User: The target is a DNA-packaging protein from Anaerococcus.
Target sequence: MKNAEKIDSLTTLVKQREGILNSVQDEYIKAIVEGVIKELEKQHGISVNLDDMDIFMLIVDMASFRYSNRDSIEGFPKHLEYRLRNFYINKSNDIEGE
Starting antibody Fv, each chain numbered sequentially: VH: QVQLLESGAELARPGASVKLSCKASGYTFTVYWMQWVRQRPGQGLEWIGAILPDSGKTRYSQKFKGKATLTADTSSSTASMQLSSLASEDSAVYYCARSLLYIDYWGQGTSVTVSS VL: DIQMTQSPSSLSASLGGKVTITCKANQDISKELAWYQHKPGKGPRLLIYYAKKLESGISSRFSGSGSGRDYSFSISNLEPEDAATYYCLQDKGDPDTFGGGTKLEIK

Predicted structure:
């Protein structure tokens, strides 16, 4: 599946999580999804592989949080921060993957 | 359990159009791409295109642009493919298949026969 | 278009044996490749995704490997039910493209 299609799938999953049934906010939610991917790459040093279901679902959860808290400057909840730390540790172990 | 229920066999004359349907159940229809693939007699599999039911976004193989038109009805959880200007080379079995990151479930196929 | 060259086109093997099928892409597909089993009168079934990951509910007798342009698929301890046509599919490039298929017969 192409990266553009994966971004569209991520956008739709965020909409499902948030109970959004129309397309009015599609570009806004897509921008949040893209922003989360950039955050993972720039702030956490993770090369994002969208075929990794763990990172795929982490992006959905992070973007859903950003959407629900779009008027706030809060950091991510501790459970998301824990998943980020575990993914970072596991990513350093994956450099020798096939 | 996931099901993709494809419409029944079609007989058509050259130049006609047919509309094939694929009714989904057992999963959230809107979040999975619906793929369409054909197999001509004695040939391998050919990808036709895909639709994301939530947005209506489509992608087509260049070979099938103008031939195939994909739609999705979220109220009935049904994806459809219209094949236009049918010719003998369009005689095939047509499959629908769903994907989130990769195709993980296929329908059983719909036979289309184009003959004069 | 990304072309997938699948080899061999047909194959005959004995029960309990092992077979290997290959797909070679004409450009790097970064492991965005899946393997399907197709039996007459049925829709294909997903076996392996992302070059080597086993789909849920699929026997570990099936395996995949490879990277870049070169990919392999193997079936060990062949059973009569393994008689089928096998296809690789790449979804890195547009359009998605299948290998030509490998018809496996069990003798």

Advisor: All the structures and binding outcomes discussed here come from computation rather than experiment.

User: VH Leu52, in CDR-H2, rests against target Asp8. What's the verdict on VH p.Leu52Tyr?

Advisor: Unfavourable, with weaker predicted binding. No reliable pose emerges, so contacts can't explain why.

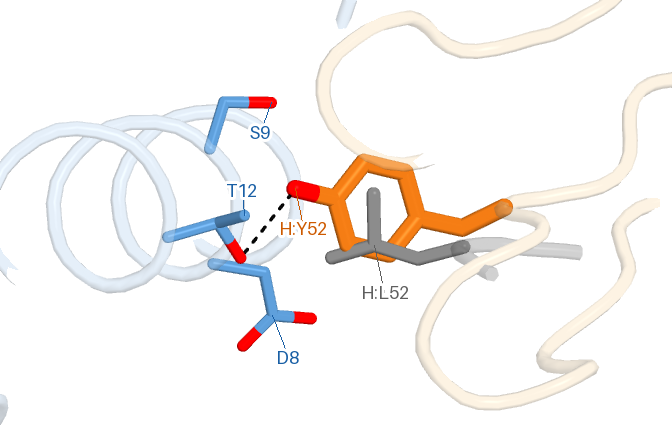
VH p.Leu52Tyr near target Asp8, Ser9 and Thr12, with the old side chain gray, the new one orange and target residues blue. These views use one predicted model apiece and draw its polar contacts as dashes; only those that persist from model to model count as bonds in the text.

User: VH Asp54 hydrogen-bonds to target Thr12 and pairs with Lys15, though it lies near Asp26. VH Leu100, in CDR-H3, contacts target Leu13, Met53 and Phe56. True or false: VH p.Asp54Arg + p.Leu100Phe would favour binding.

Advisor: False; predicted binding is far weaker, and the pose is uncertain. Arginine might repel target Lys15, or phenylalanine might crowd the hydrophobic patch, but their effects can't be separated.

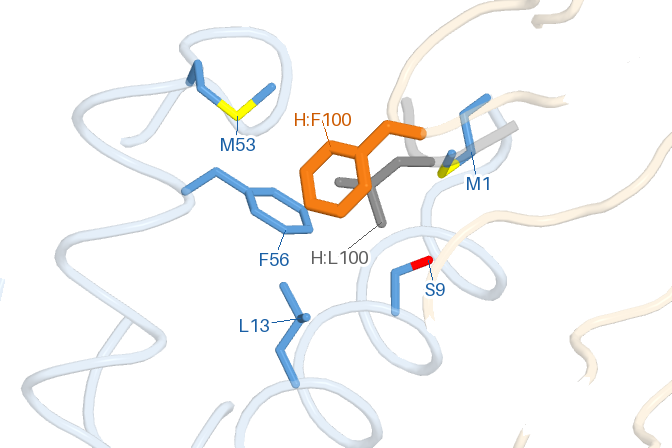
VH p.Leu100Phe beside target Leu13, Met53 and Phe56.

User: VH Ser55, next to that same Asp54, has no consistent target contact. What would you expect from VH p.Asp54His + p.Ser55Tyr?

Advisor: Expect weaker binding, likely, again without a dependable pose. Both candidates replacing VH Asp54 give up the acid facing target Lys15, a plausible shared cause, though each carries another mutation.

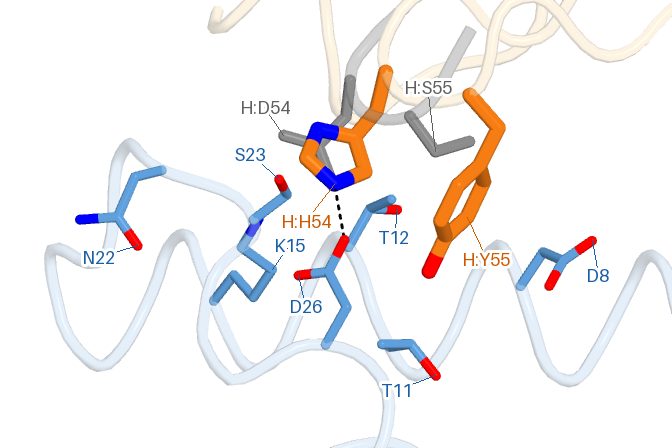
VH p.Asp54His + p.Ser55Tyr near target Thr12, Lys15 and Asp26.

User: In CDR-H3, VH Leu101 contacts target Lys6, Asp51, Met53 and Phe56, while VH Tyr102 makes no lasting contact. Does VH p.Leu101Ile + p.Tyr102Arg reduce binding?

Advisor: No, it greatly increases predicted binding, and this candidate becomes the parent sequence. Isoleucine keeps those contacts except Lys6, and arginine grazes target Asp51. VH Trp33 gains a hydrogen bond to the target's Glu5 backbone, while VL Glu32 loses its salt bridge to Lys6. Better shape fit or added positive charge could be responsible.

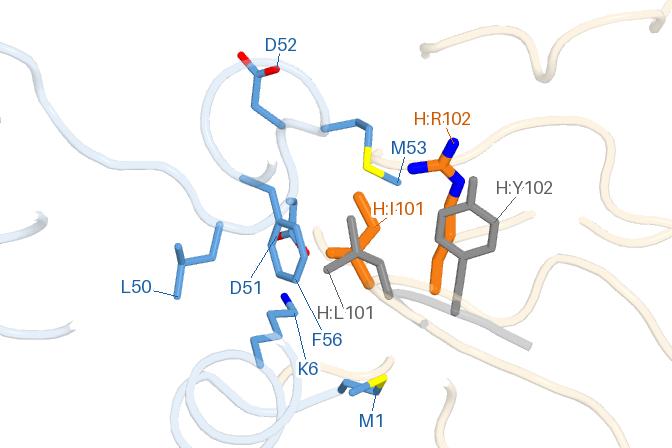
VH p.Leu101Ile + p.Tyr102Arg near target Asp51, Met53 and Phe56.

User: VL Lys31, in CDR-L1, now just brushes target Glu96. What's the verdict on VL p.Lys31Arg?

Advisor: Neutral. Predicted binding is about the same, so the parent stays. Arginine brushes target Glu98 instead, probably swapping one marginal contact for another.

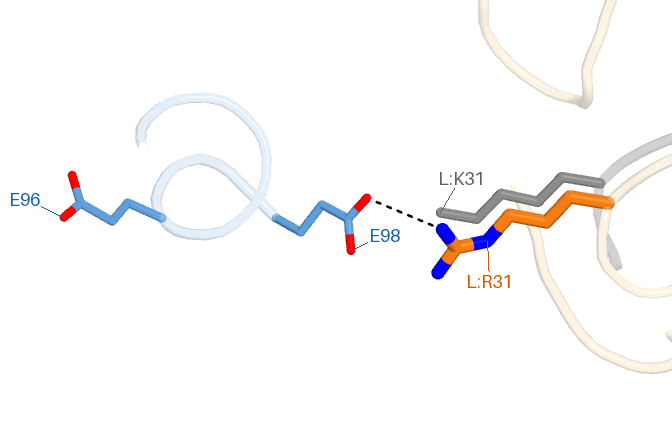
VL p.Lys31Arg near target Glu96 and Glu98.

User: VH Trp33, in CDR-H1, lies against target Met1 and Glu5 and hydrogen-bonds to Ser9 and the Glu5 backbone. True or false: VH p.Trp33Lys would favour binding.

Advisor: False; it is predicted to disfavour binding strongly. Lysine still reaches Glu5 and Ser9 but loses Met1 and the backbone hydrogen bond. A flexible chain probably can't replace the broad ring, even with a charge that suits glutamate.

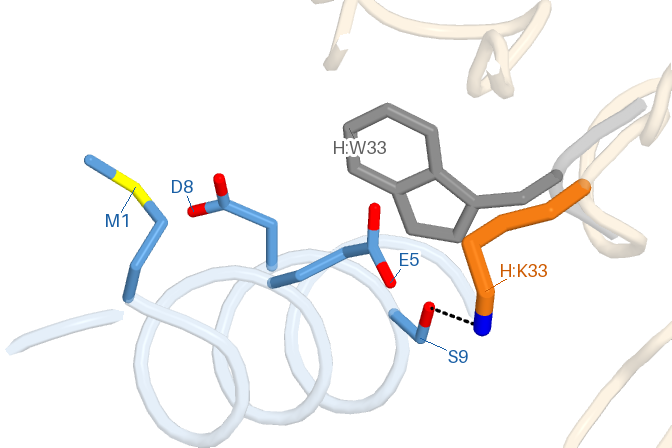
VH p.Trp33Lys beside target Met1, Glu5 and Ser9.

User: VH Ile101 sits against target Asp51, Met53 and Phe56. What would you expect from reverting it with VH p.Ile101Leu?

Advisor: Expect weaker binding, likely. Leucine touches the same residues, but neighbouring VH Leu100 loses target Leu13. With VH Arg102 unchanged, this shows that isoleucine itself helps, perhaps because its branch near the backbone positions the loop better.

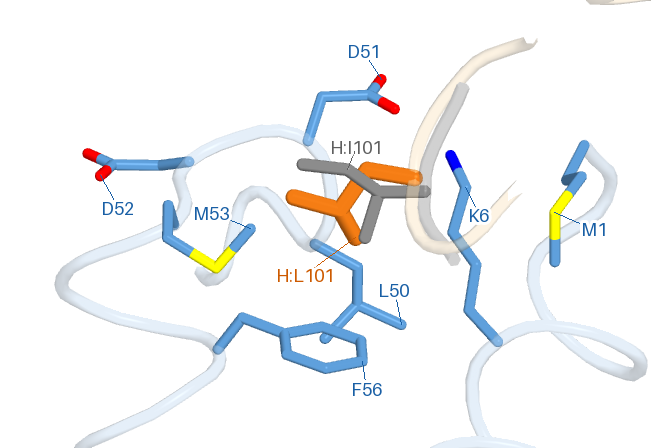
VH p.Ile101Leu beside target Asp51, Met53 and Phe56.

User: VH Val31, in CDR-H1, contacts target Thr12, Leu13 and Gln16. Does changing it alongside that reversion, VH p.Val31Asp + p.Ile101Leu, reduce binding?

Advisor: Yes, the prediction is weaker than for the parent. Aspartate loses target Thr12, while leucine regains Lys6. A charge beside target Leu13 may be unwelcome, but the reversion already hurts alone, so aspartate's share is unclear.

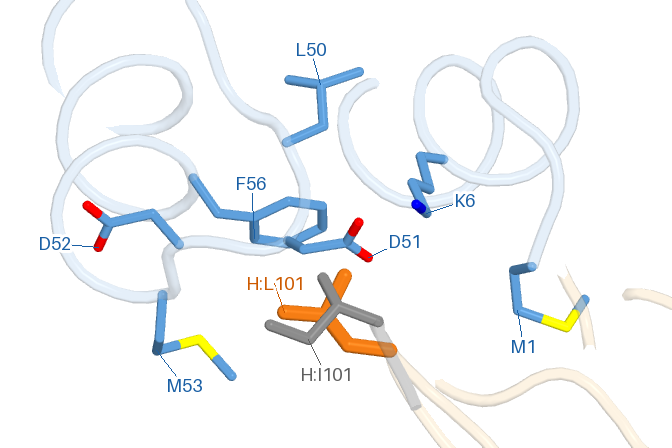
VH p.Ile101Leu near target Lys6, Asp51, Met53 and Phe56.

User: VL Gly93, in CDR-L3, hydrogen-bonds through its backbone to target Lys2. Changing it together with VH Ile101, what's the verdict on VH p.Ile101Lys + VL p.Gly93Pro?

Advisor: Very unfavourable, with much weaker predicted binding. Lysine keeps isoleucine's partners and adds a backbone hydrogen bond to target Lys6, but brings charge against Met53 and Phe56. Proline loses the Lys2 bond and only skims Met1. Either could be costly.

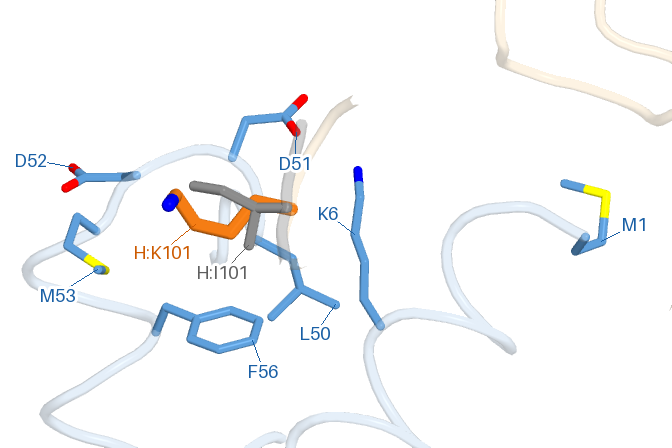
VH p.Ile101Lys beside target Lys6, Asp51, Met53 and Phe56.

User: In CDR-L3, VL Asp91 hydrogen-bonds to target Met1 and Lys2, and VL Asp94 lightly touches Lys2. True or false: VL p.Asp91Tyr + p.Asp94Ser would favour binding.

Advisor: False; predicted binding falls sharply, with no trustworthy pose. Removing both acids may weaken attraction to the target's positive N-terminus, and tyrosine may be too bulky.

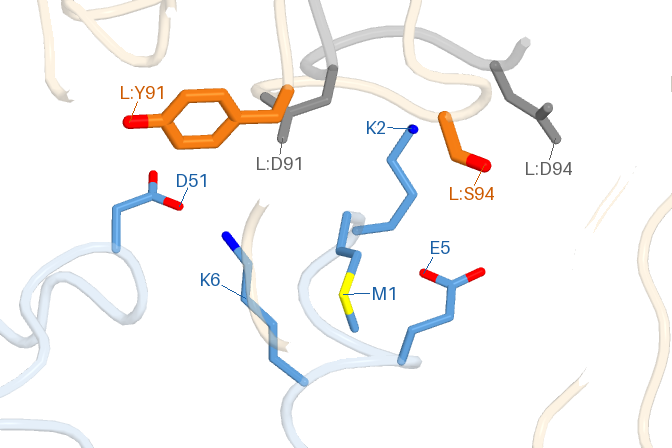
VL p.Asp91Tyr + p.Asp94Ser laid onto the parent's pose, near target Met1 and Lys2.

User: VH Arg59, in CDR-H2, forms a salt bridge with target Glu5 but sits near Lys2. What would you expect from VH p.Arg59Glu?

Advisor: Expect weaker binding, likely. Glutamate still touches Glu5, now placing acid against acid. That salt bridge apparently matters more than relieving repulsion from Lys2.

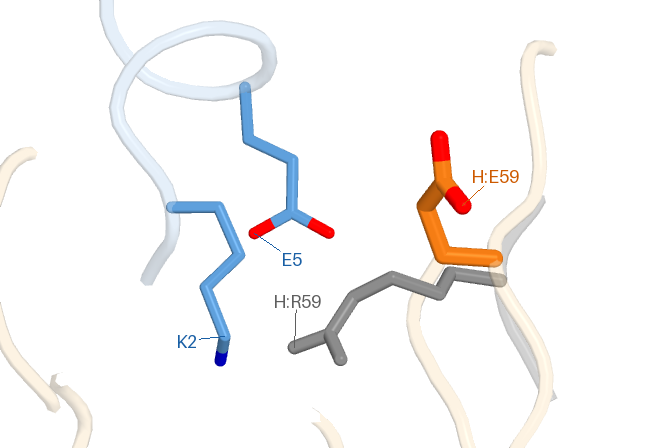
VH p.Arg59Glu near target Lys2 and Glu5.

User: VH Leu52 still contacts target Asp8, and VL Glu32 sits near the like-charged target Asp51. Does VH p.Leu52Tyr + VL p.Glu32Leu reduce binding?

Advisor: Yes, greatly, in the prediction. Tyrosine covers target Asp8 and Ser9 and hydrogen-bonds to Thr12 and the Asp8 backbone, while leucine hardly reaches Asp51. Meanwhile, VH Trp33 loses its bond to target Ser9, and VH Leu100 loses Leu13. Tyrosine's new bonds may not repay burying its hydroxyl, though the VL mutation could also contribute.

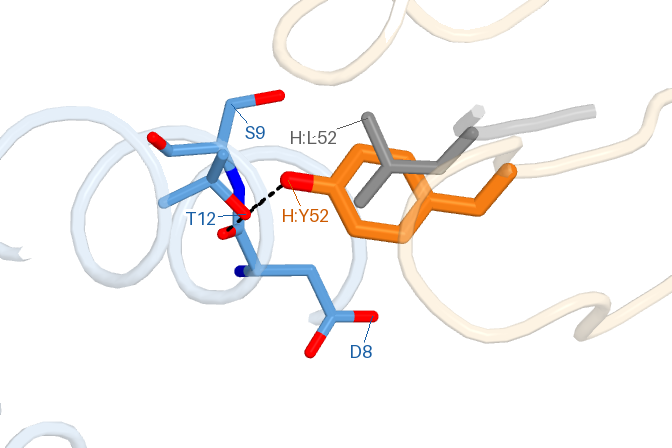
VH p.Leu52Tyr beside target Asp8, Ser9 and Thr12.

User: With VH Leu52 on target Asp8 and VL Lys31 brushing Glu96, what's the verdict on VH p.Leu52Phe + VL p.Lys31Arg?

Advisor: Favourable: predicted binding improves, making this the parent sequence. Phenylalanine spans target Asp8, Ser9 and Thr12, and arginine forms a salt bridge with Glu98. Target Ser9 now hydrogen-bonds to the VH Val31 backbone instead of VH Trp33. Since the arginine was neutral alone, phenylalanine is the likelier contributor, perhaps covering the helix without tyrosine's hydroxyl to accommodate.

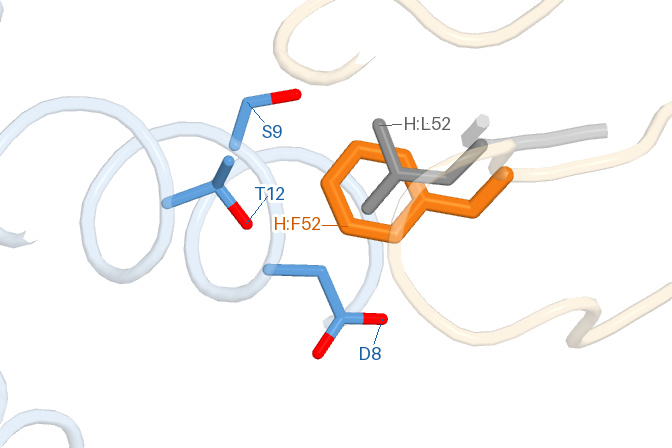
VH p.Leu52Phe beside target Asp8, Ser9 and Thr12.

User: Besides that bond to target Ser9, VH Val31 now contacts Thr12 and Leu13. True or false: VH p.Val31Pro would favour binding.

Advisor: True, as modelled, and the mutation joins the parent sequence. Proline keeps all those contacts, and VH Leu100 regains target Leu13, although VH Trp33 loses a contact with Asp8. The ring may hold CDR-H1 in a suitable shape while remaining nonpolar.

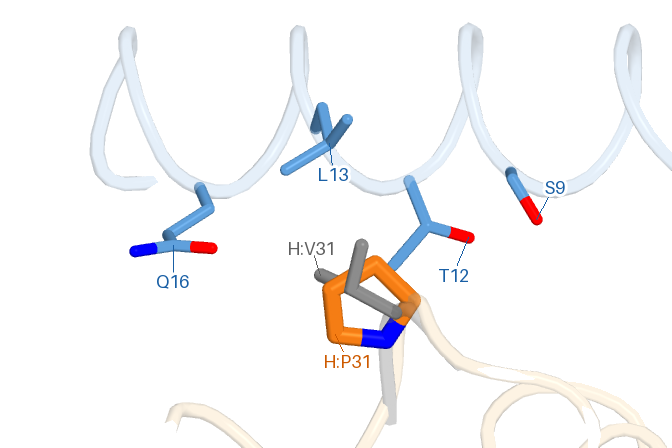
VH p.Val31Pro beside target Ser9, Thr12 and Leu13.

User: VL Asp96, in CDR-L3, forms a salt bridge with target Lys2. What would you expect from VL p.Asp96Tyr?

Advisor: Expect roughly unchanged binding, so the parent stays. Tyrosine gives up the salt bridge and leans on target Met1, while VH Leu100 loses Met53. The gains and losses appear to cancel.

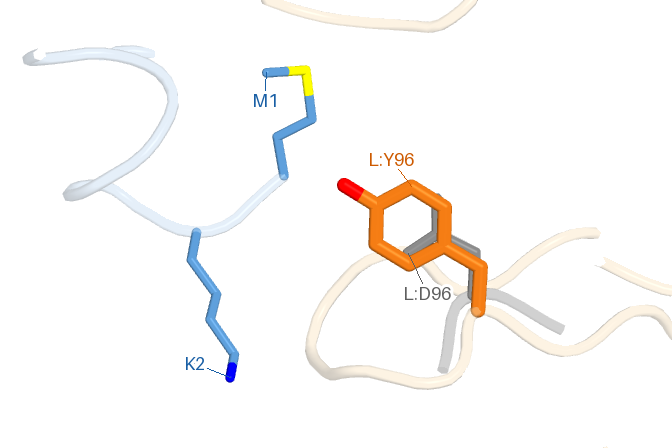
VL p.Asp96Tyr near target Met1 and Lys2.

User: Which design comes out best, and what does this target want from a binder?

Advisor: The best carries VH p.Val31Pro + p.Leu52Phe + p.Leu101Ile + p.Tyr102Arg and VL p.Lys31Arg. Its interface is confidently modelled, and its predicted binding is far stronger than at the start.
Final sequence: VH: QVQLLESGAELARPGASVKLSCKASGYTFTPYWMQWVRQRPGQGLEWIGAIFPDSGKTRYSQKFKGKATLTADTSSSTASMQLSSLASEDSAVYYCARSLIRIDYWGQGTSVTVSS VL: DIQMTQSPSSLSASLGGKVTITCKANQDISRELAWYQHKPGKGPRLLIYYAKKLESGISSRFSGSGSGRDYSFSISNLEPEDAATYYCLQDKGDPDTFGGGTKLEIK

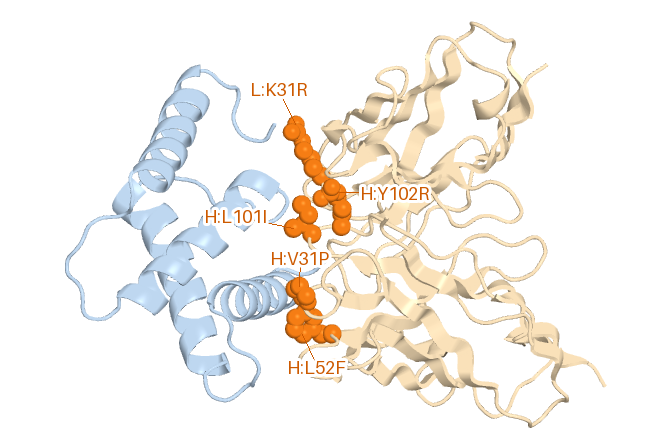
The final complex, with the target pale blue, the binder pale orange and side chains that differ from the start as orange spheres.

The predictions favour aliphatic side chains at VH Leu100 and Ile101 over target Leu13, Met53 and Phe56, with isoleucine preferred to leucine at 101. Along the target's first helix, they favour broad rings at VH Trp33 and Phe52 and a compact nonpolar residue at VH Pro31.

Around that core, they favour matched charges: VH Arg59 with target Glu5, VH Lys57 with Asp8 and, less certainly, VH Asp54 with Lys15. VL Asp91 and Gly93 hold target Met1 and Lys2 by hydrogen bonds, while VL positions 31 and 96 tolerate the substitutions tried.

They disfavour lysine at VH 33, glutamate at VH 59 and tyrosine at VH 52. Paired mutations also caution against extra bulk at VH 100, charge at VH 101, and disturbing VL Asp91 or Gly93.